Biochemist: The target is the bacterial UPF0311 protein ASE78_17960: MSALTLASLPAPLRSIATQPLFAMRFDVRGPENVGATPGADRRIGVITGGRFEGERLRGEVLDGGSDWQSVRRDGSWTLDVRVVLRTDDGALIGMTYGGVRRGPPEILAALARGEDVDPASYYFRSNPVFETASEKYAWLNGILAIGTGHRFPDGPLYSIFEVL

The starting design is a 79-residue minibinder: SPKYARLYLLVFQDAKESIERKQMYRDPELARERLRRMIDWIRRNIDRMSPEDRERGERLLRELERLLREVEEIIRARQ

Backbone model:
Amino acid sequence: MSALTLASLPAPLRSIATQPLFAMRFDVRGPENVGATPGADRRIGVITGGRFEGERLRGEVLDGGSDWQSVRRDGSWTLDVRVVLRTDDGALIGMTYGGVRRGPPEILAALARGEDVDPASYYFRSNPVFETASEKYAWLNGILAIGTGHRFPDGPLYSIFEVL
Amino acid sequence: SPKYARLYLLVFQDAKESIERKQMYRDPELARERLRRMIDWIRRNIDRMSPEDRERGERLLRELERLLREVEEIIRARQ
Repeated sequence: MSALTLASLPAPLRSIATQPLFAMRFDVRGPENVGATPGADRRIGVITGGRFEGERLRGEVLDGGSDWQSVRRDGSWTLDVRVVLRTDDGALIGMTYGGVRRGPPEILAALARGEDVDPASYYFRSNPVFETASEKYAWLNGILAIGTGHRFPDGPLYSIFEVL
Repeated sequence: SPKYARLYLLVFQDAKESIERKQMYRDPELARERLRRMIDWIRRNIDRMSPEDRERGERLLRELERLLREVEEIIRARQ
């Protein structure tokens, strides 16, 4: 009798596959340093725009979103982001995600100084979900997604993947 | 390392187009700050880029500098 491990499960339960969804870049202001509150060491960024593009959808990020970040005791960062996307053919999509950014202190410091850092040298992952009333893009309501990303001097870039 | 120089320049080009279309009129002070950051990054890294990426970087740098002057004029005109 095999142990009840992932390796012992049937194929549909043994692994997760993904496929590309879109790349997304934010125009950002901040983050503003709220500081060490009783609940979090808080930073808040304002998302003022941006663009996204993939094979199935593309468009712009609307002004008015936010990125509620915290710095945890171990130096890792968490994100809590809400934005509205507008496709090039006019559909509106709500996009909400959490995330984690962590890595060696020297790498995170280099990012903060705007230095050229290898995206593979640190961990930056997100878990987007979507909602829309658009009939054409309704399939977004029924998926989970994951992302990776990189902090550029001007703002973040995300690579978003549909979980299959 | 200039390993990702082309990617940085691509991202900056996209940001420049966003500034040109909307932001420089809506929030020129933020546009100025963003342009300064991109210009500074290119200036600090241009000598370590490949010849091909350096050519792209120099062209983009001139465009960003021109746009920065336009944004500064908008700011002055509104004061």

Where do they meet?

Structural biologist: Two binder helices and nearby loops cover target strands bearing Arg25, Asp27, Arg51, Glu60 and Phe152, and target loops bearing Asp118, Pro119, Pro153 and Asp154. Every structure and binding effect here is computed, not measured. Each trial edits the best design so far, the parent.

Biochemist: What would you expect from K22G?

Structural biologist: Expect roughly unchanged binding. The binder's loop residue Lys22 forms a salt bridge with target Glu60, whereas glycine makes no lasting contact. A new bridge from binder Glu17 to target Arg51 may compensate. The parent stays.

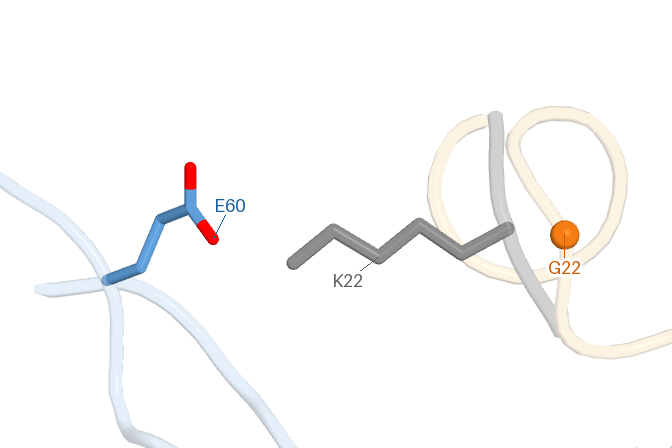
K22G beside target Glu60, with the old side chain gray, the new residue orange and the target blue. Dashes in these pictures mark polar contacts in a single prediction; the discussion ignores those that don't recur across predictions.

Biochemist: Would K3E bind more weakly than the parent, or more strongly?

Structural biologist: Far more weakly, the prediction says. The binder's loop residue Lys3 pairs with target Asp118, and with glutamate there, no reliable bound arrangement emerges. Repulsion between the acids is a plausible cause.

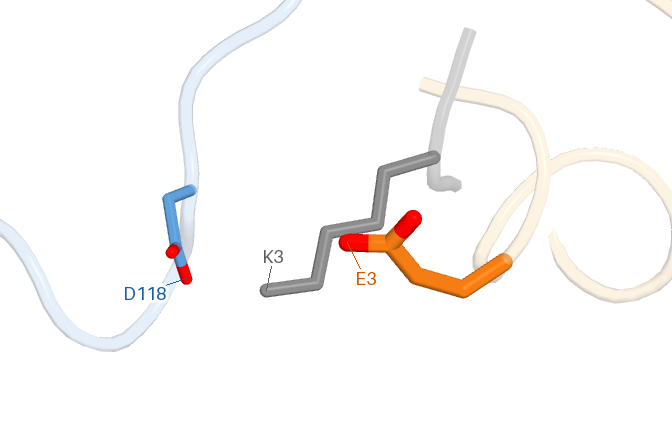
K3E beside target Asp118.

Biochemist: True or false: with R34I, the binder no longer binds as well as the parent.

Structural biologist: False; predicted binding is about equal, and the parent stays. On the binder's second helix, Arg34 bridges target Asp27 and Asp154 but sits near target Arg25. Isoleucine just rests against Asp154, so relief from repulsion may offset the lost bridges.

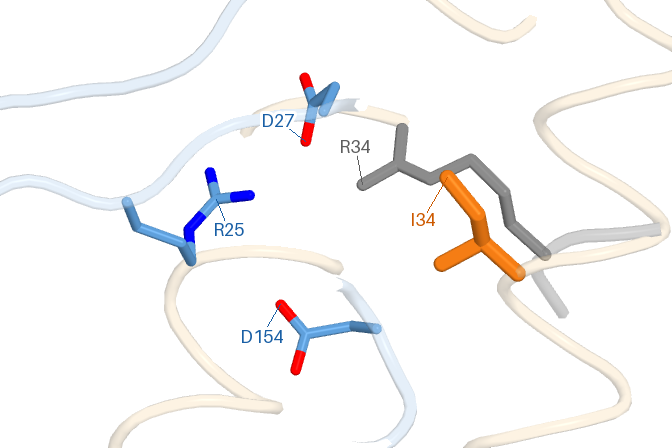
R34I with target Arg25, Asp27 and Asp154.

Biochemist: Any binding penalty from Q23H?

Structural biologist: None; it's a predicted bonus. The binder's loop residue Gln23 only grazes target Thr48. Histidine lies against target Thr48 and Asp27 and hydrogen-bonds to the latter, suggesting that a polar ring fits better. This becomes the parent.

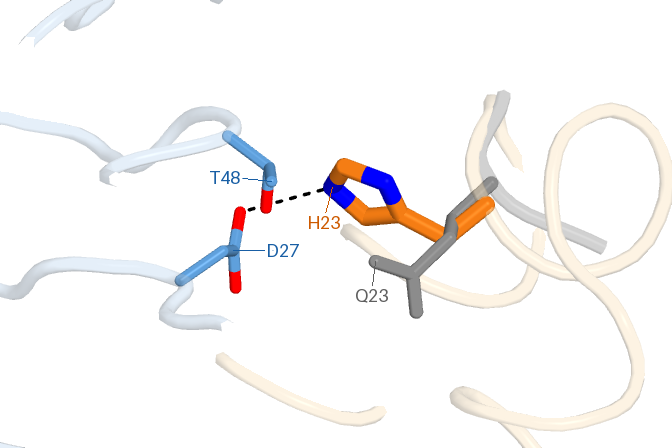
Q23H with target Asp27 and Thr48.

Biochemist: Should I expect M38I to boost binding?

Structural biologist: No, expect no change. Methionine and isoleucine both reach target Asp154 from the second helix, so either medium-sized nonpolar side chain seems adequate. The binder keeps Met38.

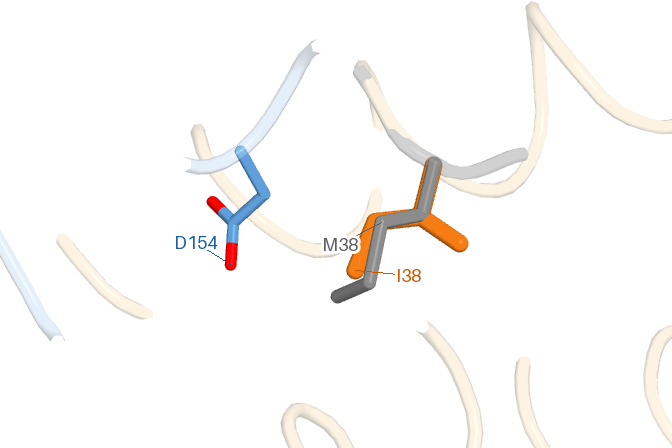
M38I beside target Asp154.

Biochemist: What does K22A do to binding?

Structural biologist: It weakens predicted binding. In this parent, binder Lys22 hydrogen-bonds to the backbone of target Thr48. Alanine loses that bond, and binder Glu17 loses its bridge to target Arg51. Glycine's tolerance in the starting design suggests that the lysine's value depends on its surroundings.

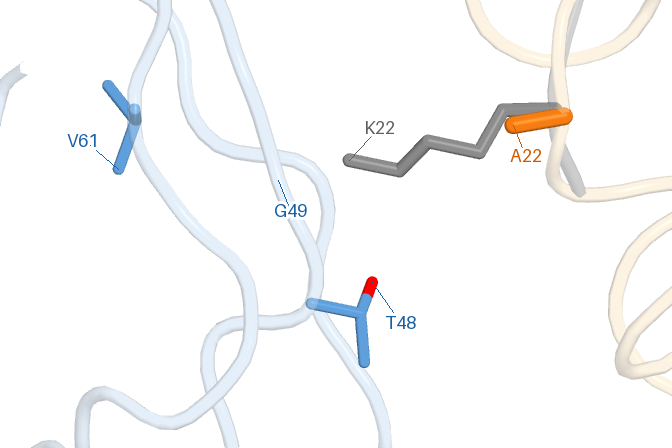
K22A with target Thr48, Gly49 and Val61.

Biochemist: What would you expect from L7I and D14F together?

Structural biologist: Expect much weaker binding. Both sit on the first helix. Isoleucine preserves leucine's contact with target Phe152, but phenylalanine gives up binder Asp14's bridges to target Arg25 and Arg51 and finds no stable partner. Lost charge pairing may matter, though neither edit is tested alone.

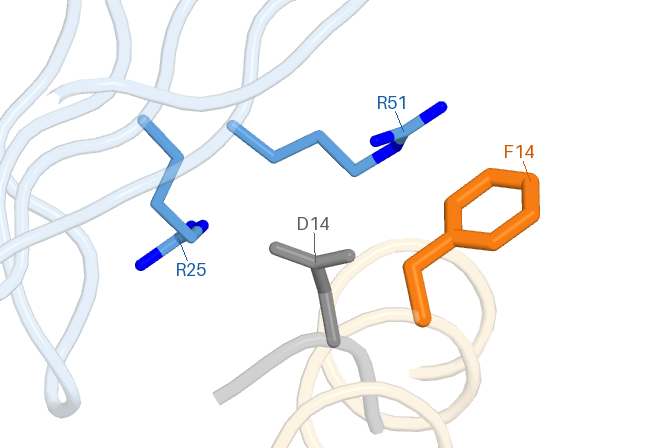
D14F with target Arg25 and Arg51.

Biochemist: Would S18W make binding weaker or stronger?

Structural biologist: Stronger, by prediction. On the binder's first helix, Ser18 hydrogen-bonds to target Asp27. Tryptophan does too, while spreading its ring over target Asp27, Gly50, Arg51 and Glu60. That broad contact probably helps outweigh the loss of bridges to target Asp118 and Arg25. This is the new parent.

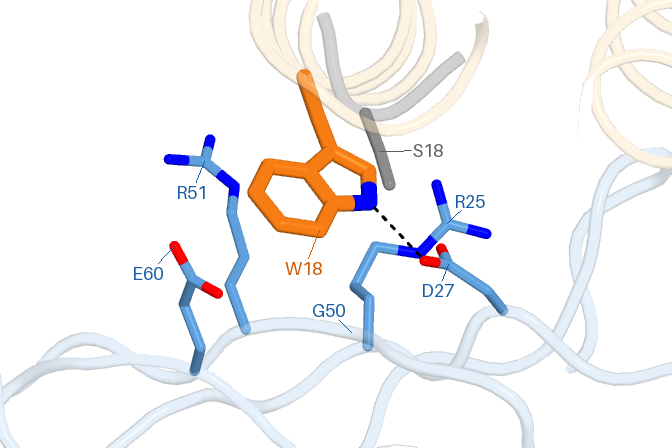
S18W with target Arg25, Asp27, Gly50, Arg51 and Glu60.

Biochemist: True or false: L30N binds less well than the parent.

Structural biologist: True, as modelled. On the binder's second helix, Leu30 lies across target Asp27, Val28 and Arg29. Asparagine trades that packing for a hydrogen bond to the Val28 backbone, apparently a poor exchange.

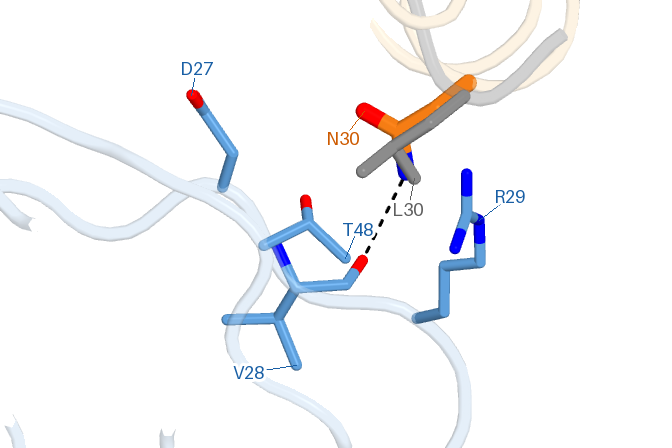
L30N with target Asp27, Val28, Arg29 and Thr48.

Biochemist: Any binding penalty from W18D?

Structural biologist: Yes, a large predicted penalty. Binder Trp18's broad packing disappears. Aspartate gains a bridge to target Arg25 but puts negative charge near target Asp27. Both the missing ring and the repulsion probably contribute.

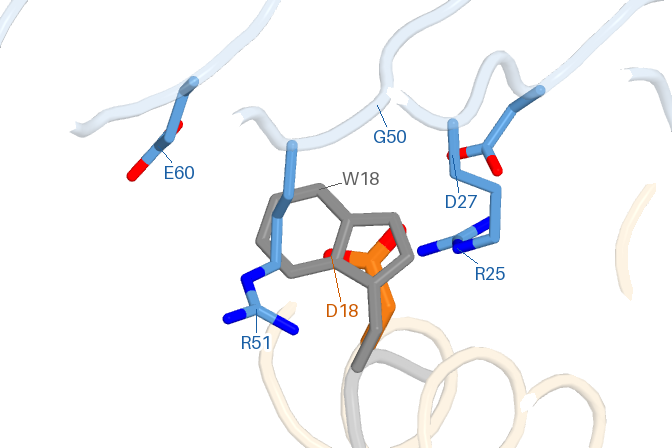
W18D with target Arg25, Asp27, Gly50, Arg51 and Glu60.

Biochemist: Should I expect H23Q with M38Y to boost binding?

Structural biologist: No, expect a steep decline. The restored glutamine hardly reaches target Asp27, where histidine packs. Tyrosine keeps methionine's contact with target Asp154 and adds a hydrogen bond, but binder Tyr8 and Phe12 come off target Pro153. Crowding by tyrosine is possible, but the edits' effects aren't separated.

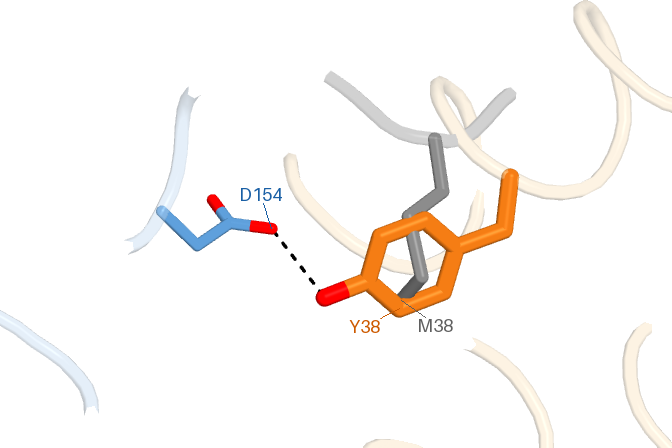
M38Y beside target Asp154.

Biochemist: What does F12P do to binding?

Structural biologist: It greatly weakens predicted binding, leaving no dependable placement on the target. Binder Phe12 covers target Pro153 and Asp154 from the first helix. Proline removes the aromatic surface and, lacking a backbone amide hydrogen, may disrupt that helix.

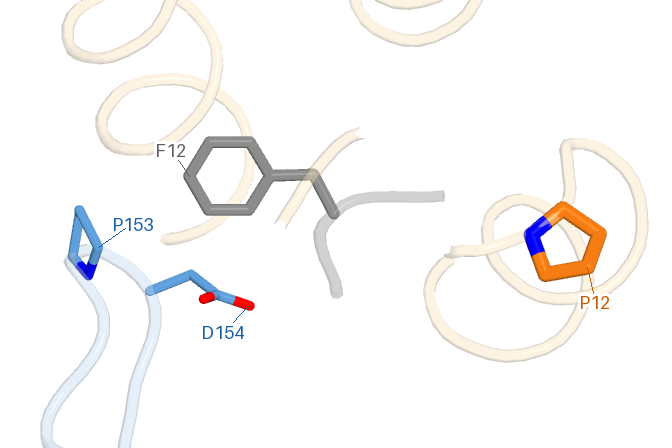
F12P laid onto the parent's pose, with target Pro153 and Asp154.

Biochemist: What would you expect from W41V?

Structural biologist: Expect far weaker binding. On the binder's second helix, Trp41 sits against target Pro153 and hydrogen-bonds to the backbone of target Gly114. Valine merely brushes Gly114, the binder shifts, and its Tyr8 and Phe12 leave Pro153. The large ring seems to help seat both helices.

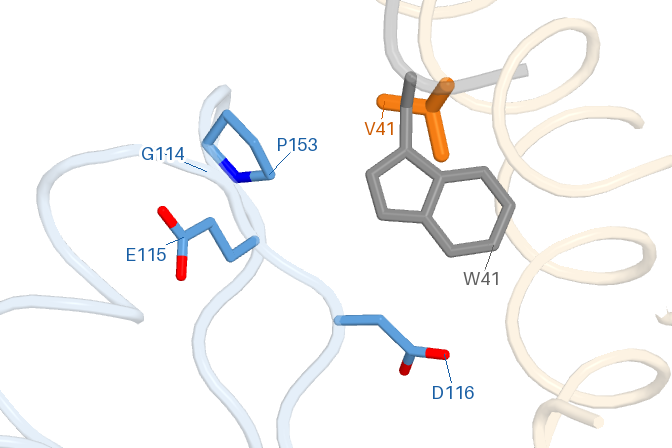
W41V with target Gly114, Glu115, Asp116 and Pro153.

Biochemist: Would Y4F with R21E bind more weakly or more strongly?

Structural biologist: More strongly, in the prediction. In the binder's opening loop, Phe4 loses tyrosine's hydrogen bond to target Asp118 but adds Val117 to its packing against target Asp116, Asp118 and Pro119. On the first helix, binder Glu21 replaces a like-charge encounter with target Arg51 by a salt bridge. Either edit could be responsible, and both enter the parent.

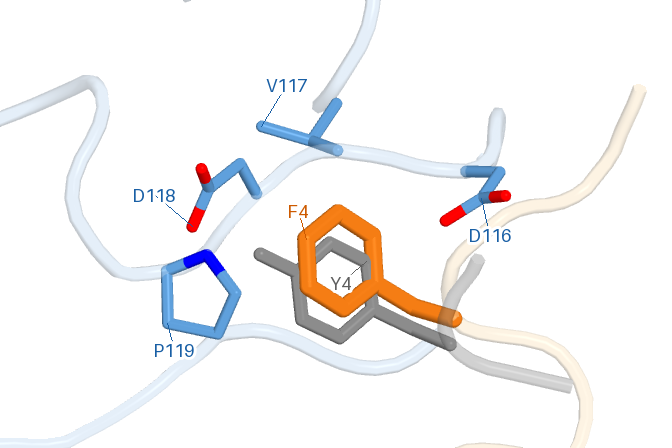
Y4F with target Asp116, Val117, Asp118 and Pro119.

Biochemist: True or false: with F4M and R34Y, binding falls below the parent's.

Structural biologist: True, it is predicted to fall far below. Binder Met4 lacks phenylalanine's contacts with target Val117 and Pro119 and its backbone hydrogen bond to target Asp116. Binder Tyr34 bonds to the backbone of target Val28 but forfeits arginine's two bridges. The earlier tolerance of isoleucine there points tentatively to position 4, though tyrosine may bring its own cost.

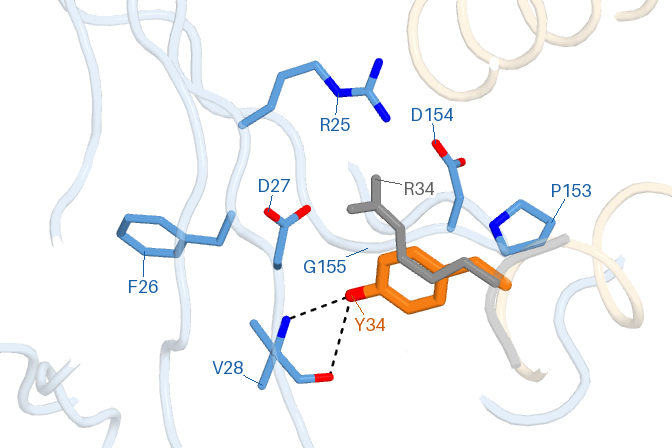
R34Y with target Arg25 through Val28 and Pro153 through Gly155.

Biochemist: Any binding penalty from P2A with M38K?

Structural biologist: Yes, a heavy computed penalty. At binder loop position 2, either residue only skims target Asp116. Binder Lys38 swaps methionine's packing against target Asp154 for a salt bridge, while binder Tyr8 and Phe12 again lose target Pro153. A charge may unsettle this cluster, though P2A could contribute.

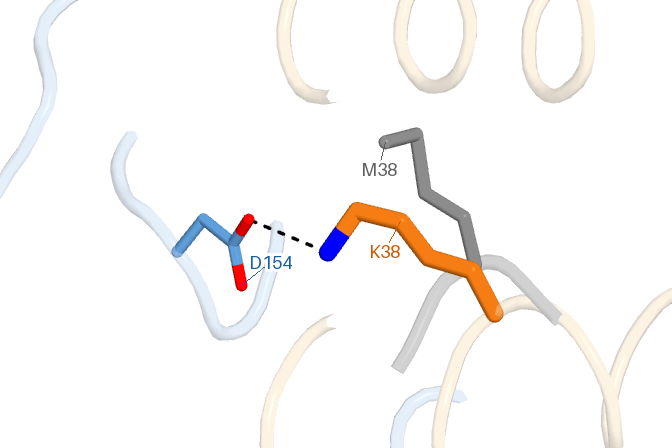
M38K beside target Asp154.

Biochemist: Should I expect E21P with R34K to boost binding?

Structural biologist: No, expect a sharp drop. Proline removes binder Glu21's bridge to target Arg51 and may distort the first helix. Lysine keeps arginine's bridge to target Asp27 but loses the one to Asp154. The trial cannot apportion the damage.

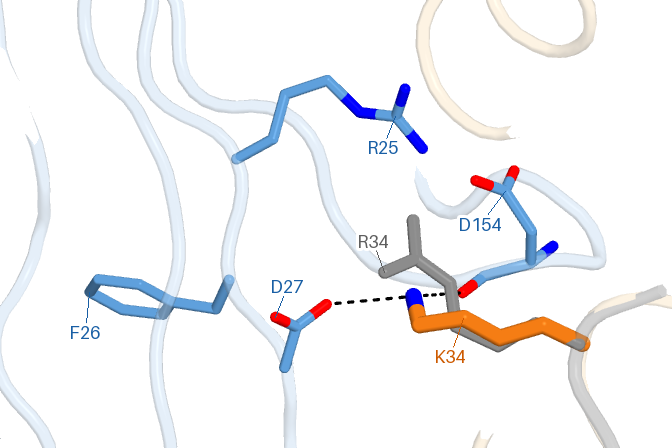
R34K with target Arg25, Phe26, Asp27 and Asp154.

Biochemist: What does K3R do to binding?

Structural biologist: Nothing notable; predicted binding holds steady. Binder position 3 now hydrogen-bonds to target Asp116 through its backbone, and arginine preserves both that bond and the positive charge. The parent stays.

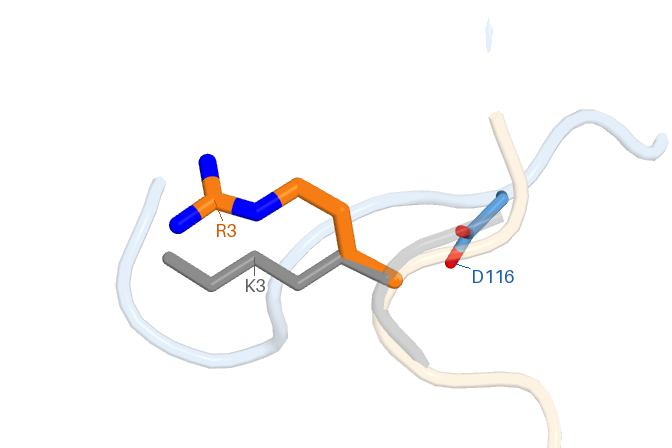
K3R beside target Asp116.

Biochemist: Which design comes out best overall?

Structural biologist: The one carrying Y4F, S18W, R21E and Q23H, which is predicted to bind far better than the start, with a confidently modelled interface: SPKFARLYLLVFQDAKEWIEEKHMYRDPELARERLRRMIDWIRRNIDRMSPEDRERGERLLRELERLLREVEEIIRARQ

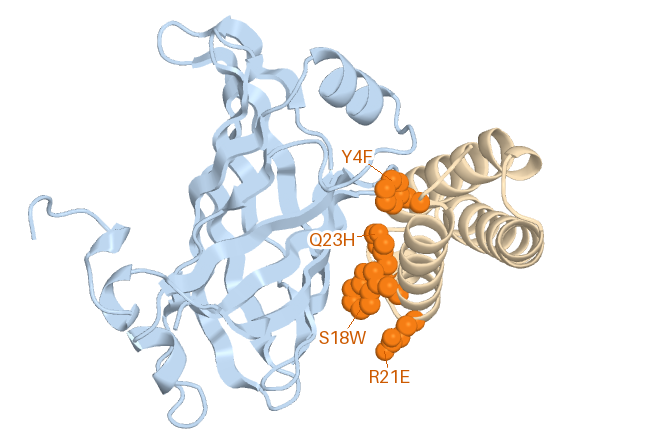
The final complex, with the target pale blue, the binder pale orange and side chains that differ from the start as orange spheres.

Biochemist: So what does this target want from a binder?

Structural biologist: The predictions favor broad packing by rings. On the target's strands, that means binder Trp18 over Asp27, Gly50, Arg51 and Glu60, with binder His23 against Asp27 and the nonpolar Leu30 alongside. Around target Phe152, Pro153 and Asp154, they favor binder Tyr8, Phe12 and Trp41, with methionine or isoleucine at 38. Binder Phe4 on the target's Asp116 to Pro119 loop and binder Glu21 facing target Arg51 are favored as a pair, and binder Asp14 offers that arginine another acid.

They argue against an acid at binder position 3 or 18, proline at 12, asparagine at 30, valine at 41 and, with His23 present, alanine at 22. Across these predictions, an added hydrogen bond or salt bridge tends not to pay when existing packing is lost with it.